# Shaping a nanobody against a TetR/AcrR regulator

The target is a TetR/AcrR family transcriptional regulator from Gammaproteobacteria: MANSIKFDRAEVISKAQQLFWQRGFNGTSMRDLLDAVNLRPGSLYASFGDKESVYHEALLHYAEKGQQAFASAQAQHQSALETLKQFVRSQVLGSQHEPSQVCMLVKTVAELSAEGSALAELAKTLLQNIEFAFKTLLEQAVAEGAALSAPPERLSRTLQAQIIGLKTYAQLKPEPAVLEAMVDDILAGIEKPPAVK

The starting binder is a nanobody: QVQLVESGGGLVRTGGSLRLSCAASGSNVSIFFAKWYRQAPGLQREWIATIFSPDLAFYASSVEGRFTGSRENEETVYLYLNNLEPEDTAVYYCEVVLRNRFGSYWGQGTQVTVSS

The predicted pose of the binder on its target:
Amino acid sequence: MANSIKFDRAEVISKAQQLFWQRGFNGTSMRDLLDAVNLRPGSLYASFGDKESVYHEALLHYAEKGQQAFASAQAQHQSALETLKQFVRSQVLGSQHEPSQVCMLVKTVAELSAEGSALAELAKTLLQNIEFAFKTLLEQAVAEGAALSAPPERLSRTLQAQIIGLKTYAQLKPEPAVLEAMVDDILAGIEKPPAVK
Amino acid sequence: QVQLVESGGGLVRTGGSLRLSCAASGSNVSIFFAKWYRQAPGLQREWIATIFSPDLAFYASSVEGRFTGSRENEETVYLYLNNLEPEDTAVYYCEVVLRNRFGSYWGQGTQVTVSS
Repeated sequence: MANSIKFDRAEVISKAQQLFWQRGFNGTSMRDLLDAVNLRPGSLYASFGDKESVYHEALLHYAEKGQQAFASAQAQHQSALETLKQFVRSQVLGSQHEPSQVCMLVKTVAELSAEGSALAELAKTLLQNIEFAFKTLLEQAVAEGAALSAPPERLSRTLQAQIIGLKTYAQLKPEPAVLEAMVDDILAGIEKPPAVK
Repeated sequence: QVQLVESGGGLVRTGGSLRLSCAASGSNVSIFFAKWYRQAPGLQREWIATIFSPDLAFYASSVEGRFTGSRENEETVYLYLNNLEPEDTAVYYCEVVLRNRFGSYWGQGTQVTVSS
């Protein structure tokens, strides 16, 4: 066997992930992938497998970037609640140069659920893991003394739905200040309002 | 302090079967998913499976239909290797992602040898 062609596996998956995020699974051909990653067909198949295999790695790559953003927020803040707020802001407001405003996991579920795709099930599983992370962080916020407006499990579901909605709404290209205000409203709603005098 | 151990490798004849195990230990470990790789002598490491659960798994075409992933609990993932061929001879590695820890963890590998 000849020596393997030298390429950066992480860079190939990152490029594929960007393309799939923009065009979807059915909207991306193997030729489109080969062109985007600048590899010959034999090299891509030998190293990554078929389109479904590349897509599943792309989804995992997307999820890993979200975990890195979470870890970054955690390193910058002493409280669980501030960590959660910073992460939410980064997910909604930090997407100006991304291929799509809509979460790649949400797009995958929307595209592939009707056909019972394992990729749709993977995307749902990754979304559930994000929701679990929100719940865990909210439980820690309560342990730290935060007064939440609802139980952590309910808030985590509501928050995920609100983030999905805001990122979808962002496709209408509202003025940046409008989106920022909507995020602020969502985050303010996590805590109980001050007592009315 | 997470430790990850692969086991279950060995010598088997063509057509035989093995069960590989990937076990994580440590405080509050819970495997979100595991990836299996293999590396034959002189070759690059090859991805062969990604296992979330018995019902959610992805396989390389070279092993699809012959290899099956499963889980026993939150700490252990299995890979069942069936209808083994000499070309399956390699060191098999497990990489896990945990629910409550950033990053991934690798084991030392387990040797599988398939004789004619």

The site is mostly helical, with target Leu60, Leu119, Leu122 and Leu126 lying among polar residues such as His56, Glu57 and Gln67. The nanobody meets it with all three CDR loops and some framework. Numbering is sequential along each chain, without an antibody scheme.

All structures and binding effects here are computed, and none has been measured. Each variant carries substitutions in the nanobody and is compared with the parent, the best design so far.

## 1. Position 59

Tyr59 to Thr, in CDR2, sends computed binding sharply down. The tyrosine only grazes target Ser53, yet without it the pose shifts: binder Phe32 and Phe52 lose target Thr125, and binder Phe102 loses target Gln67. The ring may support the nanobody's own structure.

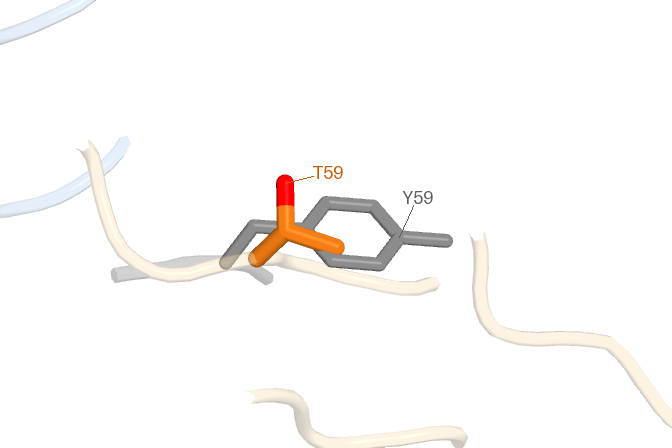
Tyr59 to Thr, with the parent laid onto the new pose, old side chain gray, new one orange, and no target residue (otherwise blue) near enough to draw. Throughout, dashed lines are the polar contacts of just the one model drawn; the text follows the consensus of the predictions, so the two can differ.

## 2. Positions 30, 97 and 103

Ser30 to Asp in CDR1, with Val97 to Thr and Gly103 to Arg in CDR3, gives a better predicted binder. None of these positions holds a steady target contact before or after, although binder Phe102 trades target Gln68 for Ala63. The effect may be indirect, through loop shape, and cannot be assigned to one substitution. This variant becomes the parent.

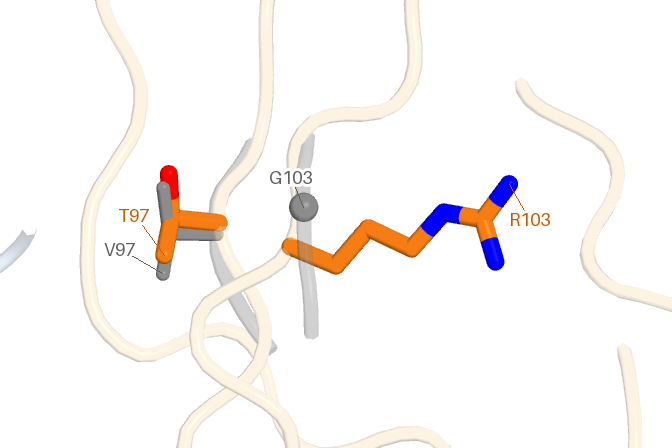
Gly103 to Arg and Val97 to Thr, with no target residue close enough to show.

## 3. Position 100

With Asn100 to Pro in CDR3, computed binding drops steeply. The asparagine has no steady target contact, and the proline merely brushes target Ala118 in a different pose. Proline restricts the backbone, perhaps in a way this version of the loop cannot accommodate.

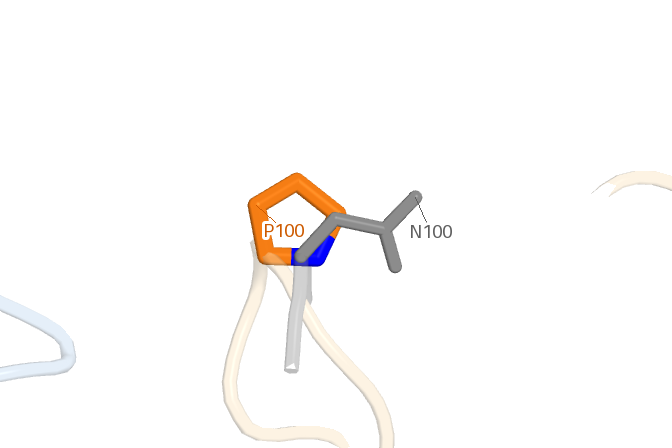
Asn100 to Pro, with the parent laid onto the new pose and no target residue within drawing range.

## 4. Positions 58 and 102

Phe58 to Leu and Phe102 to Ile make a much poorer predicted binder. In the parent, Phe58 of CDR2 lies against target Glu52, His56, Ala118, Leu119 and Leu122, while Phe102 of CDR3 rests on target Ala63, Glu64 and Gln67. The variant docks differently, with Leu58 at target Phe132, Ala133 and Thr136, and Ile102 at target Glu52, Ser53 and His56. Hydrophobicity alone seems insufficient to hold the original arrangement.

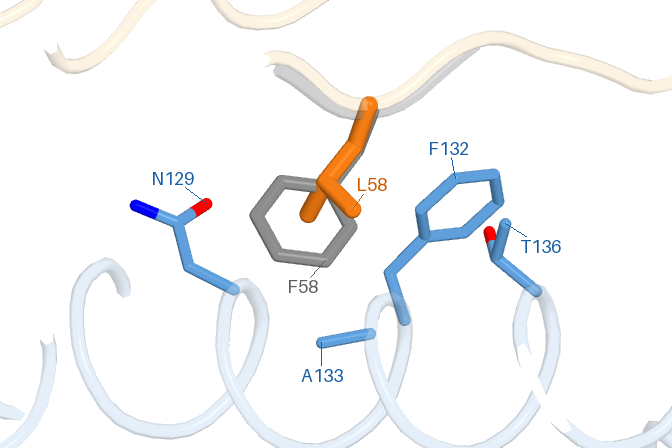
Phe58 to Leu by target Asn129, Phe132, Ala133 and Thr136, with the parent laid onto the new pose.

## 5. Positions 56, 58 and 102

Computed binding falls a long way with Leu56 to Phe, Phe58 to Gln and Phe102 to Ile. The pose changes, taking binder residue 56 from target Glu121, Leu122 and Thr125 to Ala133, and Ile102 to target Glu52 and His56. Gln58 hydrogen-bonds to the backbone of target Asn129, which apparently cannot repay the lost packing.

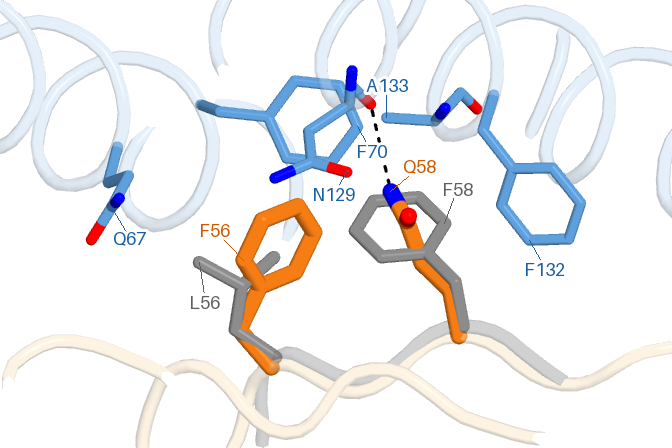
Phe58 to Gln and Leu56 to Phe near target Asn129, Phe132 and Ala133, with the parent laid onto the new pose.

## 6. Positions 58, 101 and 102

Combining Phe58 to Leu, Arg101 to Met and Phe102 to Leu yields a far poorer predicted binder. No reliable pose emerges, so the new contacts are unknown. The parent's Arg101 makes a backbone hydrogen bond with target Gln67, but losing both aromatic rings seems the likelier cost.

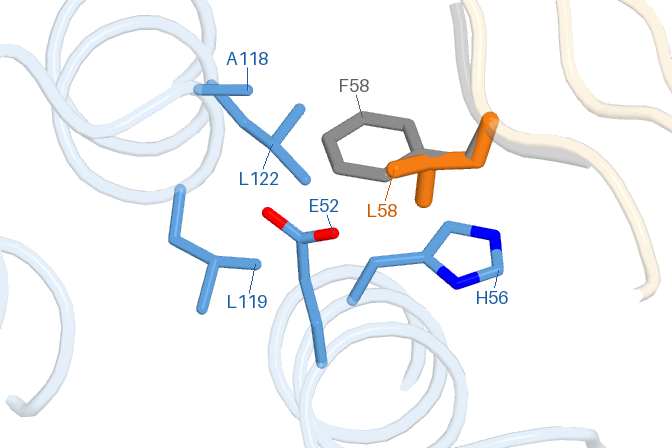
Phe58 to Leu near target His56, Leu119 and Leu122, with the variant laid onto the parent's pose.

## 7. Positions 32, 56 and 102

After Phe32 to Leu, Leu56 to Asp and Phe102 to Ile, computed binding is far lower. The docking is uncertain. The parent's Phe32, in CDR1, covers target Thr125, Leu126 and Asn129, and leucine offers less surface. Asp56 could also be repelled by target Glu121, though no cause is isolated.

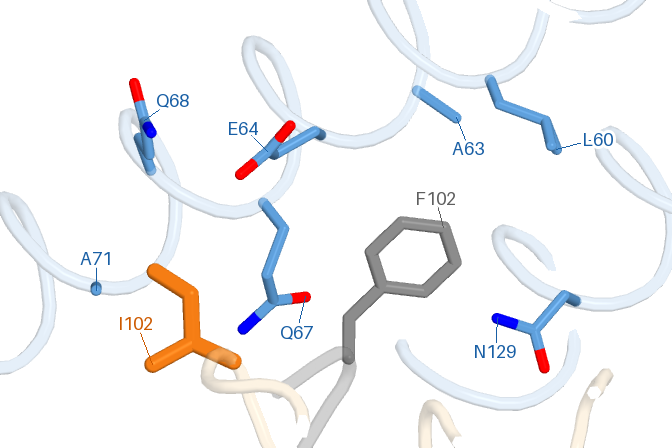
Phe102 to Ile near target Ala63, Glu64 and Gln67, with the variant laid onto the parent's pose.

## 8. Position 59

Tyr59 to Asp lowers computed binding greatly. The light touch on target Ser53 disappears and the nanobody adopts another pose. Both small polar replacements now fare badly, suggesting a structural role that the tyrosine's target contacts do not reveal.

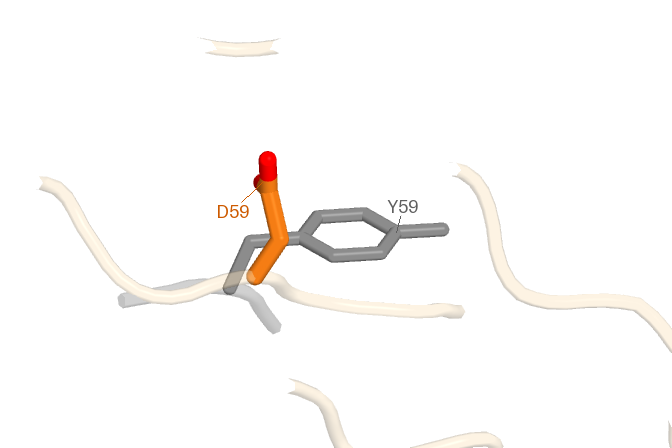
Tyr59 to Asp, with the parent laid onto the new pose and no target residue near enough to appear.

## 9. Positions 52 and 102

A much poorer predicted binder results from Phe52 to Ser and Phe102 to Tyr. It cannot be placed with confidence. Serine would leave little to cover target Leu122 and Thr125, where the parent's Phe52 sits in CDR2, while Tyr102 adds a hydroxyl that may need a partner. Either could contribute.

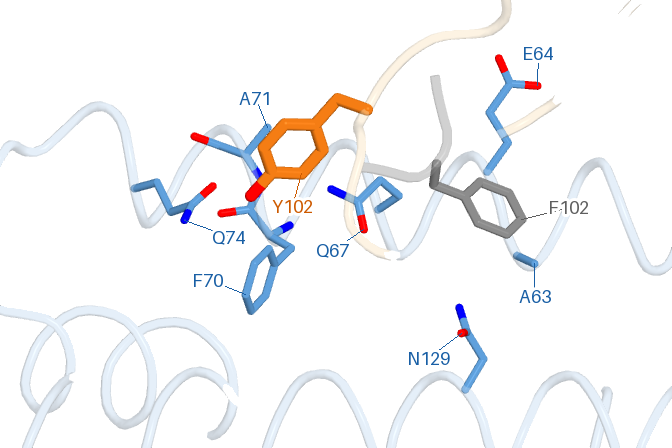
Phe102 to Tyr near target Ala63, Glu64 and Gln67, with the variant laid onto the parent's pose.

## 10. Positions 52 and 56

Phe52 to Leu with Leu56 to Ile leaves computed binding about level. Both residues let go of target Thr125 but keep Leu122, and binder Ile56 still meets target Glu121. This patch appears to accept different hydrophobic shapes. With no gain, the parent stays.

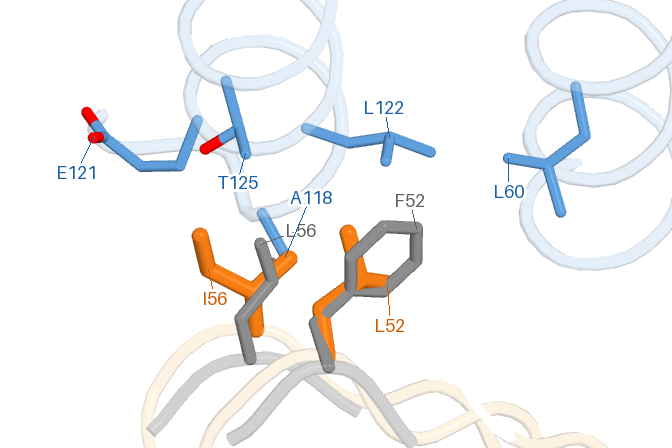
Leu56 to Ile and Phe52 to Leu beside target Glu121, Leu122 and Thr125.

## 11. Positions 58, 59 and 101

Phe58 to Tyr, Tyr59 to His and Arg101 to Thr together bring computed binding far down. The pose is unresolved. A hydroxyl might sit badly near target Leu119 and Leu122, but binder position 59 is already sensitive on its own, so Tyr58 cannot be singled out.

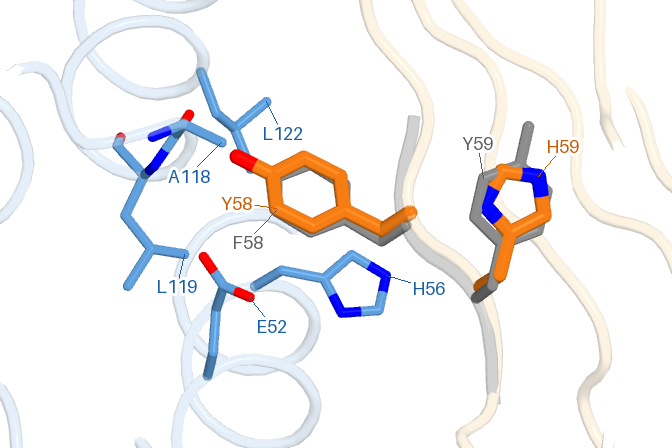
Phe58 to Tyr and Tyr59 to His near target His56, Leu119 and Leu122, with the variant laid onto the parent's pose.

## 12. Positions 32 and 102

The variant with Phe32 to Tyr and Phe102 to Leu is a far poorer predicted binder. Tyr32 keeps target Leu126 and Asn129 but loses Thr125. Leu102 loses target Ala63 and Glu64 and scarcely reaches Gln67. Thinner packing in both loops plausibly explains the decline.

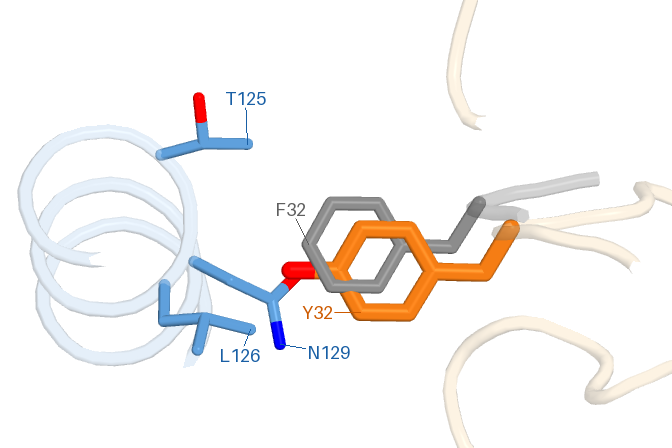
Phe32 to Tyr beside target Thr125, Leu126 and Asn129.

## 13. Positions 32 and 99

Computed binding goes down heavily with Phe32 to Met and Arg99 to Gln. Met32 gives up target Thr125 and Leu126, and Gln99 gives up the arginine's packing against target Phe132. Each only skims target Asn129, and binder Phe102 also loses target Ala63. The replacements may lack the breadth and reach of the originals.

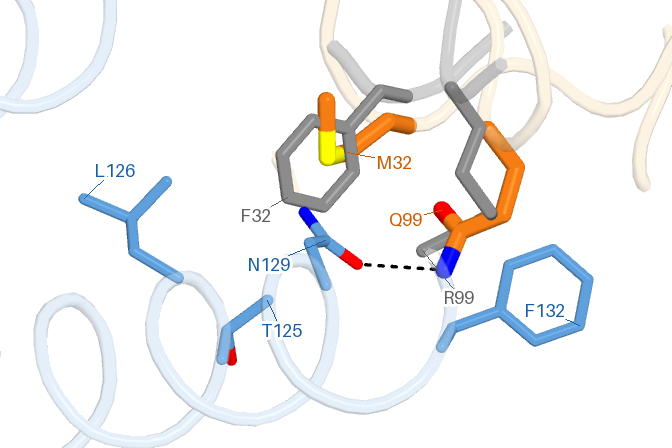
Phe32 to Met and Arg99 to Gln by target Thr125, Leu126, Asn129 and Phe132.

## 14. Positions 32, 58 and 59

Phe32 to Arg, Phe58 to Ile and Tyr59 to Trp produce a much poorer predicted binder. No dependable pose is found. Plausible costs include a charge beside target Leu126, less cover for target Leu119 and Leu122, and extra bulk at binder position 59.

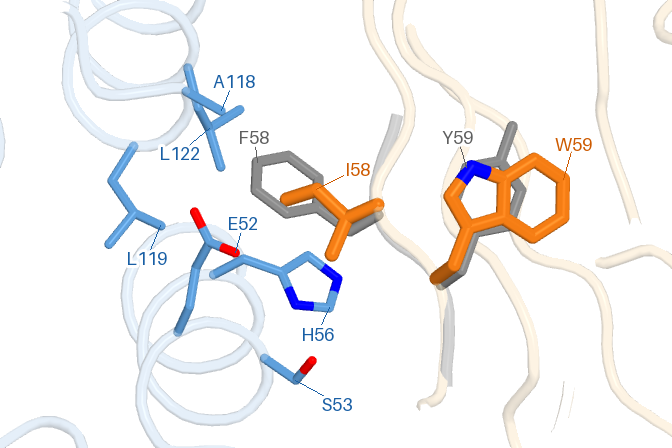
Phe58 to Ile and Tyr59 to Trp near target Ser53, His56 and Leu122, with the variant laid onto the parent's pose.

## 15. Positions 32, 50 and 56

With Phe32 to Tyr, Thr50 to Val and Leu56 to His, computed binding declines sharply. Valine lacks the hydroxyl needed to keep Thr50's hydrogen bond from CDR2 to target His56. In the altered pose, Tyr32 has no steady partner and Val50 grazes target Thr125. The binder's new His56 hydrogen-bonds to target Asn129 and leans on Phe132, seemingly too little compensation.

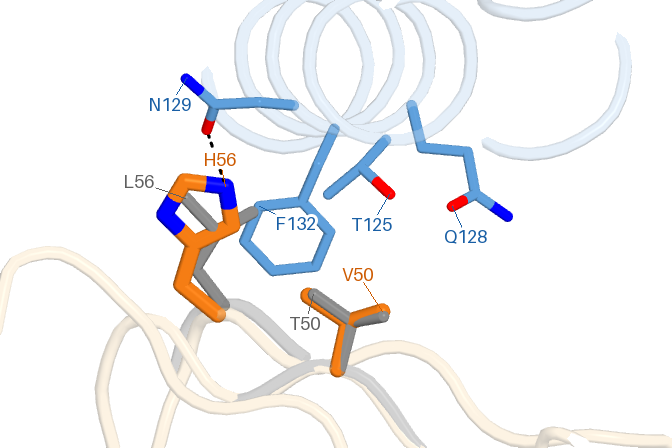
Leu56 to His and Thr50 to Val near target Thr125, Asn129 and Phe132, with the parent laid onto the new pose.

## 16. Position 101

Arg101 to Phe, in CDR3, raises computed binding. The backbone hydrogen bond to target Gln67 goes, and the ring makes only glancing contact with target Gln67 and Gln74. These contacts do not explain the gain. The variant becomes the parent.

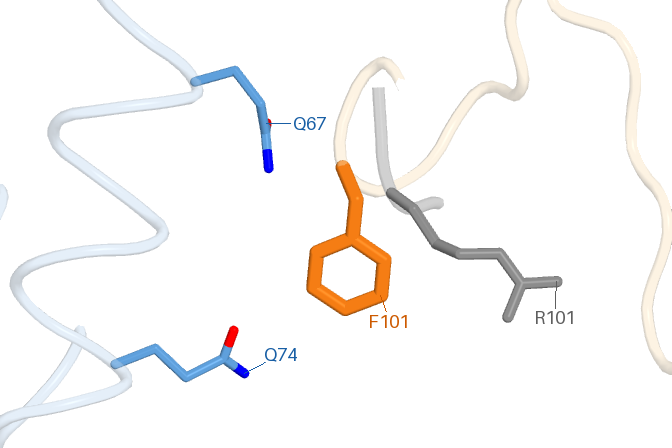
Arg101 to Phe beside target Gln67 and Gln74.

## 17. Positions 100 and 102

Asn100 to Pro with Phe102 to Met gives a better predicted binder. Where asparagine just touched target Phe132, Pro100 nestles against Phe132 and Ala133 and makes a backbone hydrogen bond to target Asn129. Met102 keeps target Ala63 and Gln67 but loses Glu64. Binder Phe101 gains target Ala133, Thr136 and Leu137, while binder Arg99 loses a hydrogen bond to target Asn129.

Proline fared badly in variant 3, so its value probably depends on its neighbors, now Phe101 and Met102. Both substitutions are kept, and neither can be credited alone.

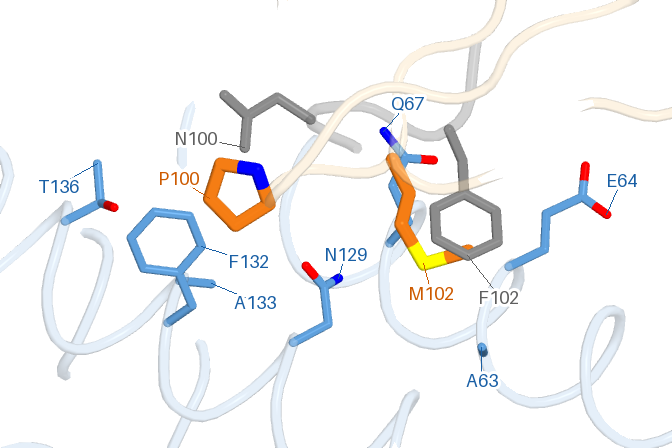
Phe102 to Met and Asn100 to Pro among target Ala63, Gln67, Asn129, Phe132 and Ala133.

## What the target wants

Variant 17 is the best design, a far better predicted binder than the start, with a confidently modelled interface. It carries Asp30, Thr97, Pro100, Phe101, Met102 and Arg103.

Its sequence is: QVQLVESGGGLVRTGGSLRLSCAASGSNVDIFFAKWYRQAPGLQREWIATIFSPDLAFYASSVEGRFTGSRENEETVYLYLNNLEPEDTAVYYCEVTLRPFMRSYWGQGTQVTVSS

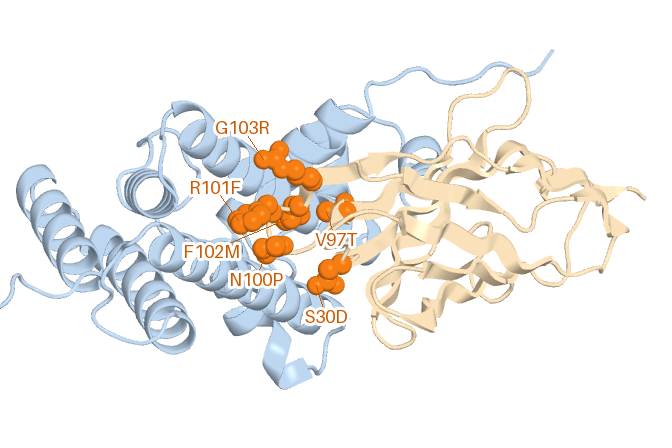
The final complex, target pale blue and binder pale orange, with side chains that differ from the start as orange spheres.

The predictions favor a hydrophobic core: binder Phe32 on target Thr125, Leu126 and Asn129, Phe33 on target Leu60, and Phe58 on target His56, Leu119 and Leu122. Binder positions 52 and 56 tolerate at least one other hydrophobic pairing over target Leu122. Alongside, binder Thr50 hydrogen-bonds to target His56, binder Trp47 lies against that histidine, and binder Lys35 forms a salt bridge with target Glu57.

In CDR3, they favor Arg99 and a rigid Pro100 against target Phe132, an aromatic Phe101 among target Phe70, Ala133, Thr136 and Leu137, a flexible Met102 on target Ala63 and Gln67, and Arg103 hydrogen-bonding to target Gln74.

They disfavor replacing binder Phe32 or Phe58, although those changes always came with others. They also argue against small polar residues in place of Tyr59, and against Pro100 without suitable neighbors.